Scientist: The target is a plasmid pRiA4b Orf3-like domain-containing protein from Alphaproteobacteria.

Target sequence: MSNGTVVRMKITLDDVTPAVSRTLEVPLNIRLDRLHTVIQTAFSWTDSHLWEMSFGQTGFGIPDPEYGFDGPLDARKATLAQVLADTRRKTFRYLYDFGDAWEHSVKIERISTASPHLTYPLILDAVGMRPPEDCGGPWGYVEKLCPPSAPMAQI

Starting minibinder: QNYSDDDIIFNFIINIMRIYEMLANGGNKEKVLENLKSEKKKVQKKMESDEDEKRKKIYRLLLDRIEILEELAEQ

Modelled complex:
Amino acid sequence: MSNGTVVRMKITLDDVTPAVSRTLEVPLNIRLDRLHTVIQTAFSWTDSHLWEMSFGQTGFGIPDPEYGFDGPLDARKATLAQVLADTRRKTFRYLYDFGDAWEHSVKIERISTASPHLTYPLILDAVGMRPPEDCGGPWGYVEKLCPPSAPMAQI
Amino acid sequence: QNYSDDDIIFNFIINIMRIYEMLANGGNKEKVLENLKSEKKKVQKKMESDEDEKRKKIYRLLLDRIEILEELAEQ
Repeated sequence: MSNGTVVRMKITLDDVTPAVSRTLEVPLNIRLDRLHTVIQTAFSWTDSHLWEMSFGQTGFGIPDPEYGFDGPLDARKATLAQVLADTRRKTFRYLYDFGDAWEHSVKIERISTASPHLTYPLILDAVGMRPPEDCGGPWGYVEKLCPPSAPMAQI
Repeated sequence: QNYSDDDIIFNFIINIMRIYEMLANGGNKEKVLENLKSEKKKVQKKMESDEDEKRKKIYRLLLDRIEILEELAEQ
């Protein structure tokens, strides 16, 4: 946890203006279900909807037992290291809320040695605030069906 | 016993990240300081009861991070 390899990634919320993004550093060995929690936290999402992390055509999430072969692979059993090695991709997507379709584009910017003086994950940069949840997604927000989110002071 | 020590440390990191996000987005400083105080007590309590030297180093780093955030919030 405190030593090893870390990944710097820029996560951009697609189709939203003004821009909303977060730059993070996370352990390369992070489980994908934990990476989900990190992304939720970094964007102040409420983790109240389904989600999926996609590396090309391969999706990871929390499988529904009823779907077996057609559902996502189990994010609890996969690490970022494994998936990047298998796919050799430097980008992936994170979808939160299949109805509102909050798509995030994730770009891996750097892989480096963890600092012995830091704990990971950590946020390096934050631009903008997320739109309100449950307001029709990027289309609804852009069409001004709901106002921009308030600062998180009242949490 | 519902959580491993690794899960507990991850939860500390997530909670600190959440508090940082509140501060960075112009959140209420008094609320930020209240949350930092609460999390600091939890980390200190865990550090006092844990015998693993590697985990104790992690707890100290987390306490250092919390103290930095306290200083930022007080500005």

Colleague: All structures and binding outcomes here are computed by a model, not measured.

Scientist: What does the binder change R65L do in the first round?

Colleague: It is predicted to weaken binding sharply. R65, on binder helix 3, hydrogen-bonds to target loop residue T119, including its backbone. Leucine's side chain cannot do that, and the variant has no reliable placement on the target.

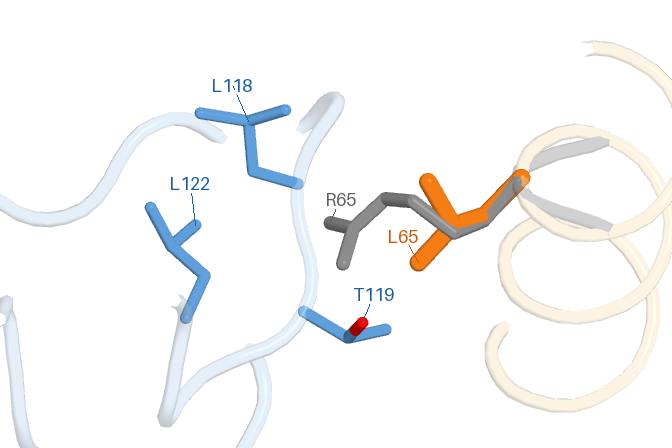
R65L laid onto the earlier pose near target L118, T119 and L122, with the old side chain gray, the new one orange and target residues blue. Throughout, dashed lines are the polar contacts of just the one model drawn; the discussion ignores those that don't recur across predictions.

Scientist: And N11D, on binder helix 1?

Colleague: Predicted binding is about the same. Neither residue makes steady contact with the target, so the starting design remains the baseline.

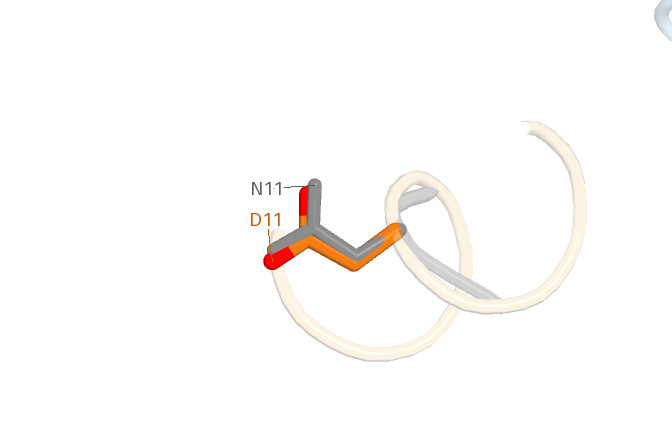
N11D, with no target residue close enough to draw.

Scientist: How about R65T?

Colleague: The modelled interface deteriorates badly, with no dependable pose. Threonine is polar, but may be too short to replace arginine's hydrogen bonds to target T119.

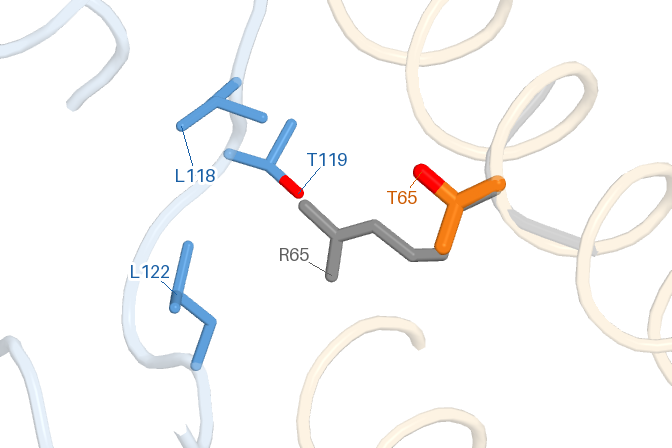
R65T laid onto the earlier pose near target L118, T119 and L122.

Scientist: What happens with I14Q?

Colleague: It is predicted to impair binding severely. I14, on binder helix 1, rests against T37 and V38 of a target helix. With glutamine the model finds no convincing pose, suggesting that a polar amide suits this patch poorly.

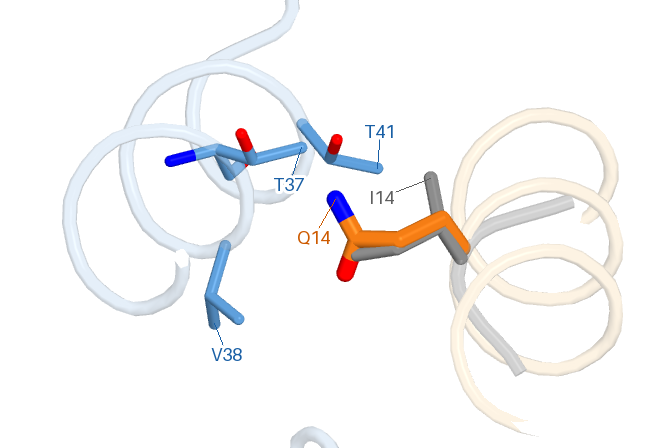
I14Q laid onto the earlier pose near target T37, V38 and T41.

Scientist: And R18Q, a turn further along?

Colleague: That is predicted to weaken binding. Arginine only grazes target T41, whereas glutamine packs against it, but binder F10 loses contact with target P121. That loss may outweigh the local gain, so R18 stays.

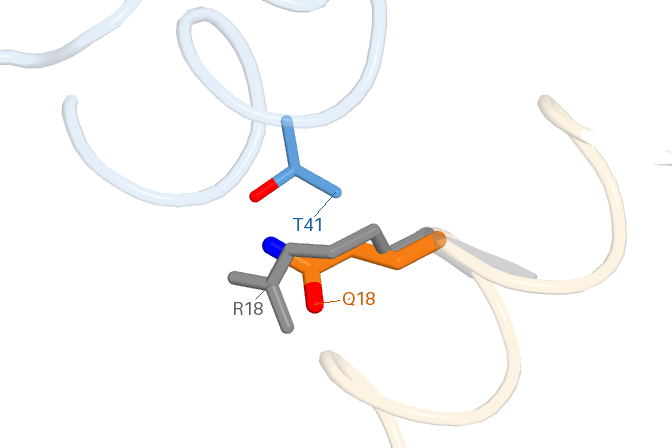
R18Q beside target T41.

Scientist: What about N25L, also on helix 1?

Colleague: The modelled interface improves. Asparagine touches only target M129, while leucine lies across A126, G128 and M129, a largely nonpolar stretch that plausibly favors it.

The pose also shifts. Binder I14 gains target T41, binder M17 trades target L122 for A42, and binder Y20 hydrogen-bonds to the backbone of target L124. Binder R65 gives up its hydrogen bonds to target T119. N25L enters the baseline.

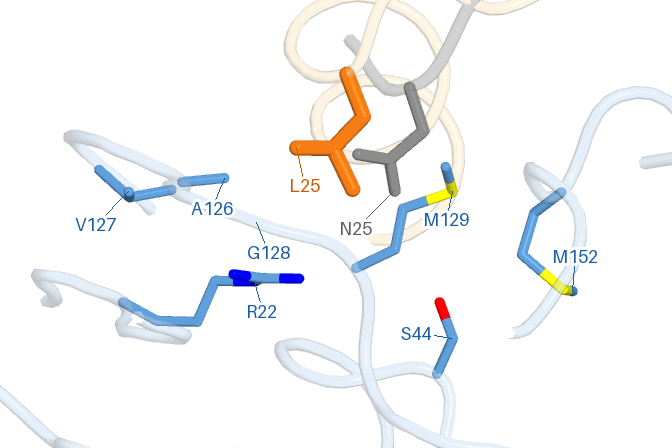
N25L with target R22, S44, A126, V127, G128, M129 and M152.

Scientist: On that baseline, how does M17I fare?

Colleague: It is predicted to strengthen binding. This helix 1 residue sits between the target's helix and the segment around P121. Isoleucine keeps methionine's contacts with target T41, A42, P121 and I123 but drops V38, so added contacts don't explain the gain. Perhaps the stiffer, branched side chain fits more neatly. The baseline now carries N25L+M17I.

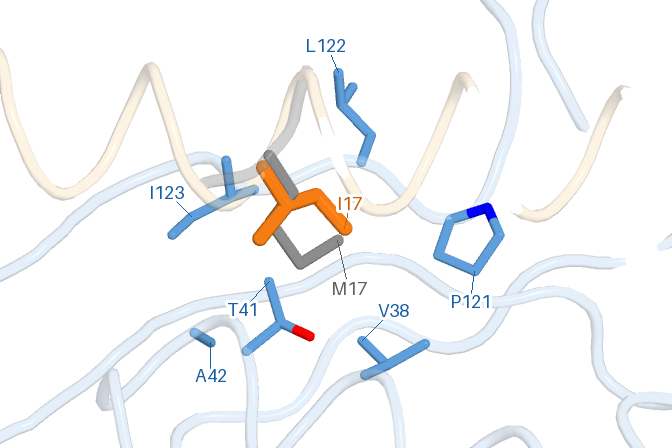
M17I among target V38, T41, A42, P121, L122 and I123.

Scientist: And I58L, on helix 3?

Colleague: The modelled interface is essentially unchanged. Both side chains merely brush target T119, so their shape probably matters little. I58 stays.

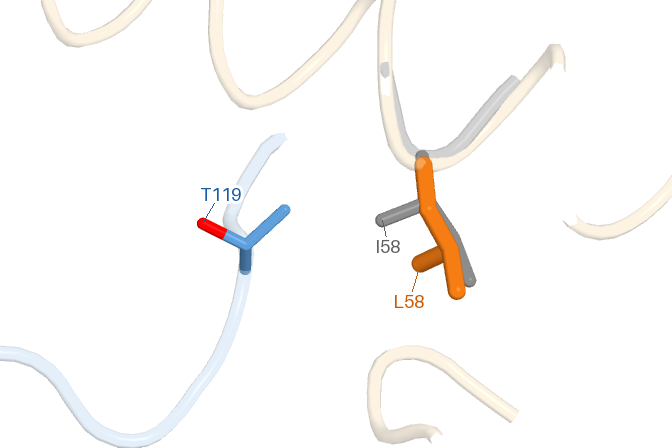
I58L beside target T119.

Scientist: What does F10M do?

Colleague: Here the modelled interface deteriorates greatly. F10, on binder helix 1, lies against target R34, T37 and V38. Methionine holds no steady contact, and the binder takes a different pose. Being hydrophobic is apparently not enough, and the broad ring may matter.

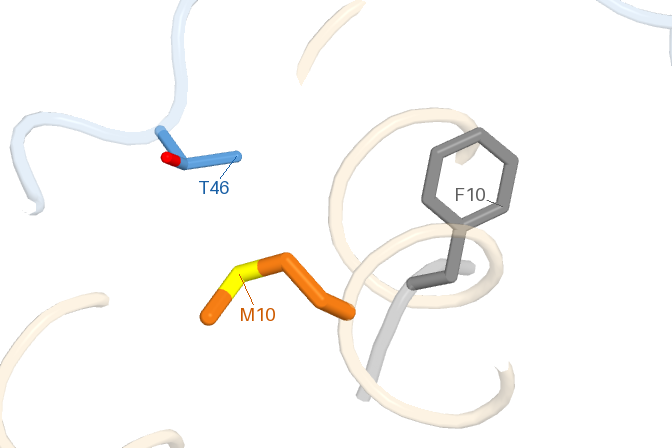
F10M near target T46, with the old binder laid onto the new pose.

Scientist: What about R65Q?

Colleague: Predicted binding holds roughly level, and R65 stays. In this baseline, arginine packs against target L122 and hydrogen-bonds to the backbone of I123. Glutamine bonds to target T119 instead. A long polar side chain may be what serves here, although leucine and threonine were tried on the starting design, so the comparison is imperfect.

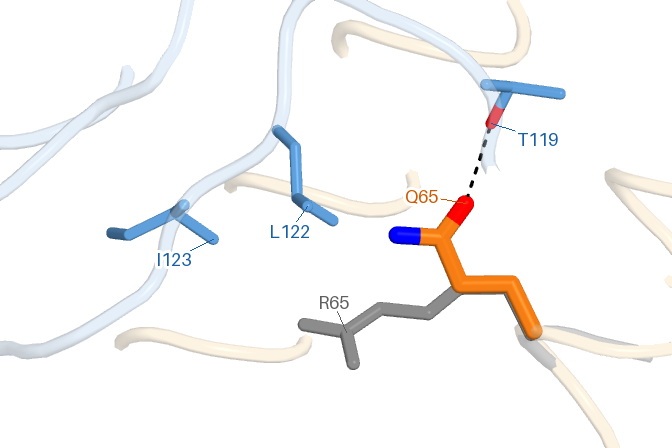
R65Q with target T119, L122 and I123.

Scientist: And M22K, back on helix 1?

Colleague: It makes little difference to predicted binding and is not kept. Methionine has no steady partner, while lysine touches target I155 and hydrogen-bonds to its backbone. That is the end of the target chain, which may be too mobile to offer much.

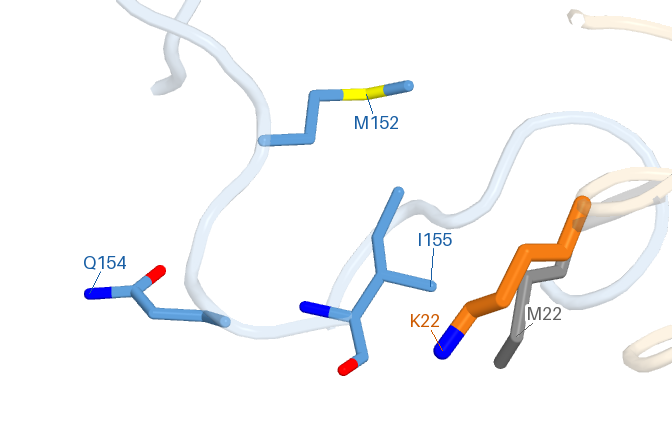
M22K near target M152, Q154 and I155.

Scientist: How does F10H compare with the baseline?

Colleague: It is predicted to impair binding heavily. Phenylalanine's packing on target R34, T37 and V38 is lost, and histidine only skims target S44 and R130 in a different pose. Together with F10M, this suggests the site wants a ring that is both large and nonpolar.

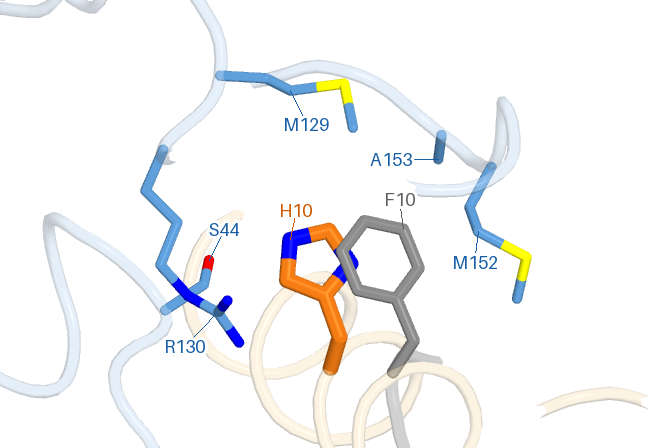
F10H near target S44, M129, R130, M152 and A153, with the old binder laid onto the new pose.

Scientist: And N35K, on helix 2?

Colleague: The prediction hardly moves. Neither side chain engages the target steadily. Binder F10 regains target P121, but with no overall benefit, so the baseline stands.

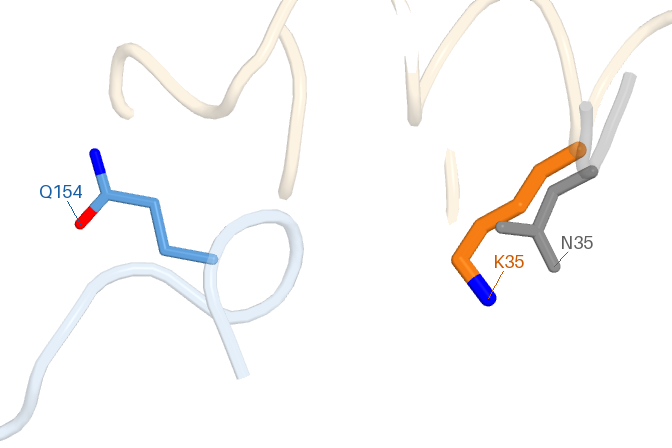
N35K near target Q154.

Scientist: What comes of E21V?

Colleague: The change is predicted to weaken binding drastically. E21, on binder helix 1, forms a salt bridge with target R22, packs against R22 and F43, and hydrogen-bonds to S44. Short, nonpolar valine keeps none of this, and the binder sits differently.

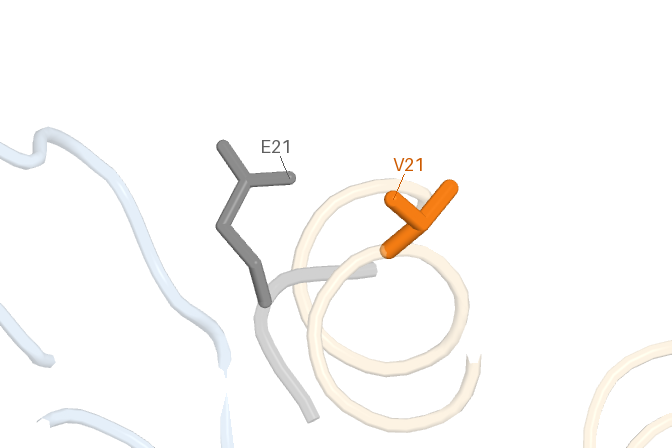
E21V with the old binder laid onto the new pose and no target residue close enough to draw.

Scientist: And E21K?

Colleague: The modelled interface deteriorates, though less than with valine. Lysine still hydrogen-bonds to target S44 and packs against A42 and S44, but its positive charge cannot pair with target R22.

Elsewhere, binder F10 and M22 gain contacts with target P121 and I155, respectively. Binder I17 loses target A42, binder Y20 loses target D125, and binder R65 loses its bond to the target's I123 backbone. Polar reach seems to help at this position, and negative charge more so. E21 stays.

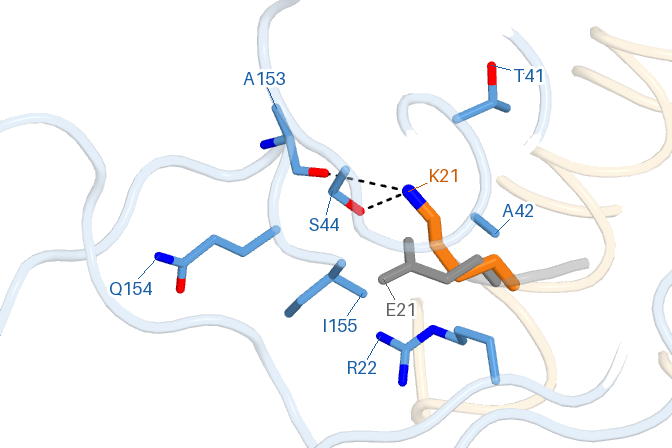
E21K with target R22, T41, A42, S44, A153, Q154 and I155.

Scientist: What about D6Y, early in helix 1?

Colleague: It is predicted to impair binding greatly. D6 makes only glancing contact with target R34 in the baseline, while tyrosine has no steady contact and the pose changes. So faint a contact doesn't explain so large a loss. D6 does form a salt bridge with R34 in the starting design, so its charge may still count.

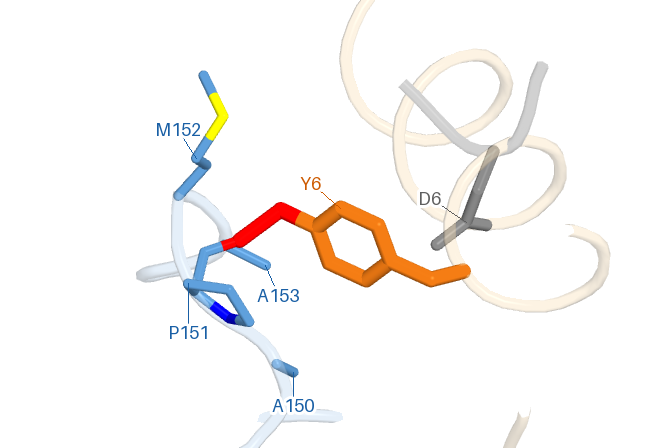
D6Y near target A150, P151, M152 and A153, with the old binder laid onto the new pose.

Scientist: Which design comes out best overall?

Colleague: The one carrying M17I+N25L. It is predicted to improve binding over the start, and its interface is modelled with confidence.

Final sequence: QNYSDDDIIFNFIINIIRIYEMLALGGNKEKVLENLKSEKKKVQKKMESDEDEKRKKIYRLLLDRIEILEELAEQ

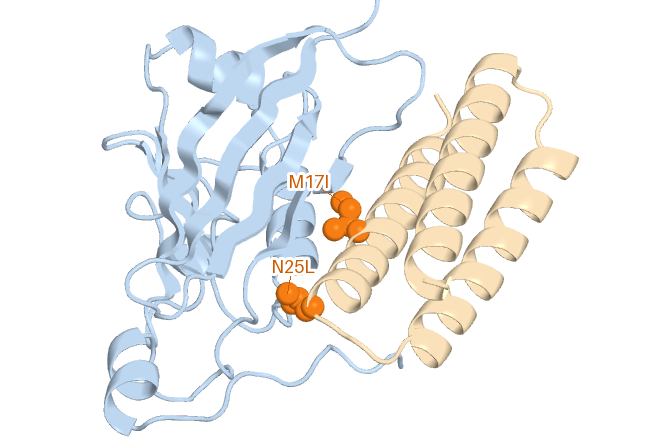
The whole final complex, with the target pale blue, the binder pale orange and the side chains that differ from the start as orange spheres.

Scientist: So what does this target want from a binder?

Colleague: The predictions favor a nonpolar stripe along binder helix 1. That means phenylalanine at 10 and isoleucine at 14 against the target helix around T37 and V38, isoleucine at 17 between target T41 and I123, and leucine at 25 by target A126, G128 and M129.

They also favor acids near the target's arginines: binder E21 at R22, and binder D6 near R34. On helix 3, position 65 appears to need a long hydrogen-bonding side chain, arginine or glutamine, facing the target segment from T119 to I123. Binder D7 pairs with target R34, and binder I13, Y20, L61 and L62 also line the interface, but their importance is untested.

The predictions argue against replacing the binder's F10, making position 14 polar, putting glutamine at 18, removing the acid at 6 or 21, or using leucine or threonine at 65. The changes tried at binder positions 11, 22, 35 and 58 are tolerated but bring no predicted gain.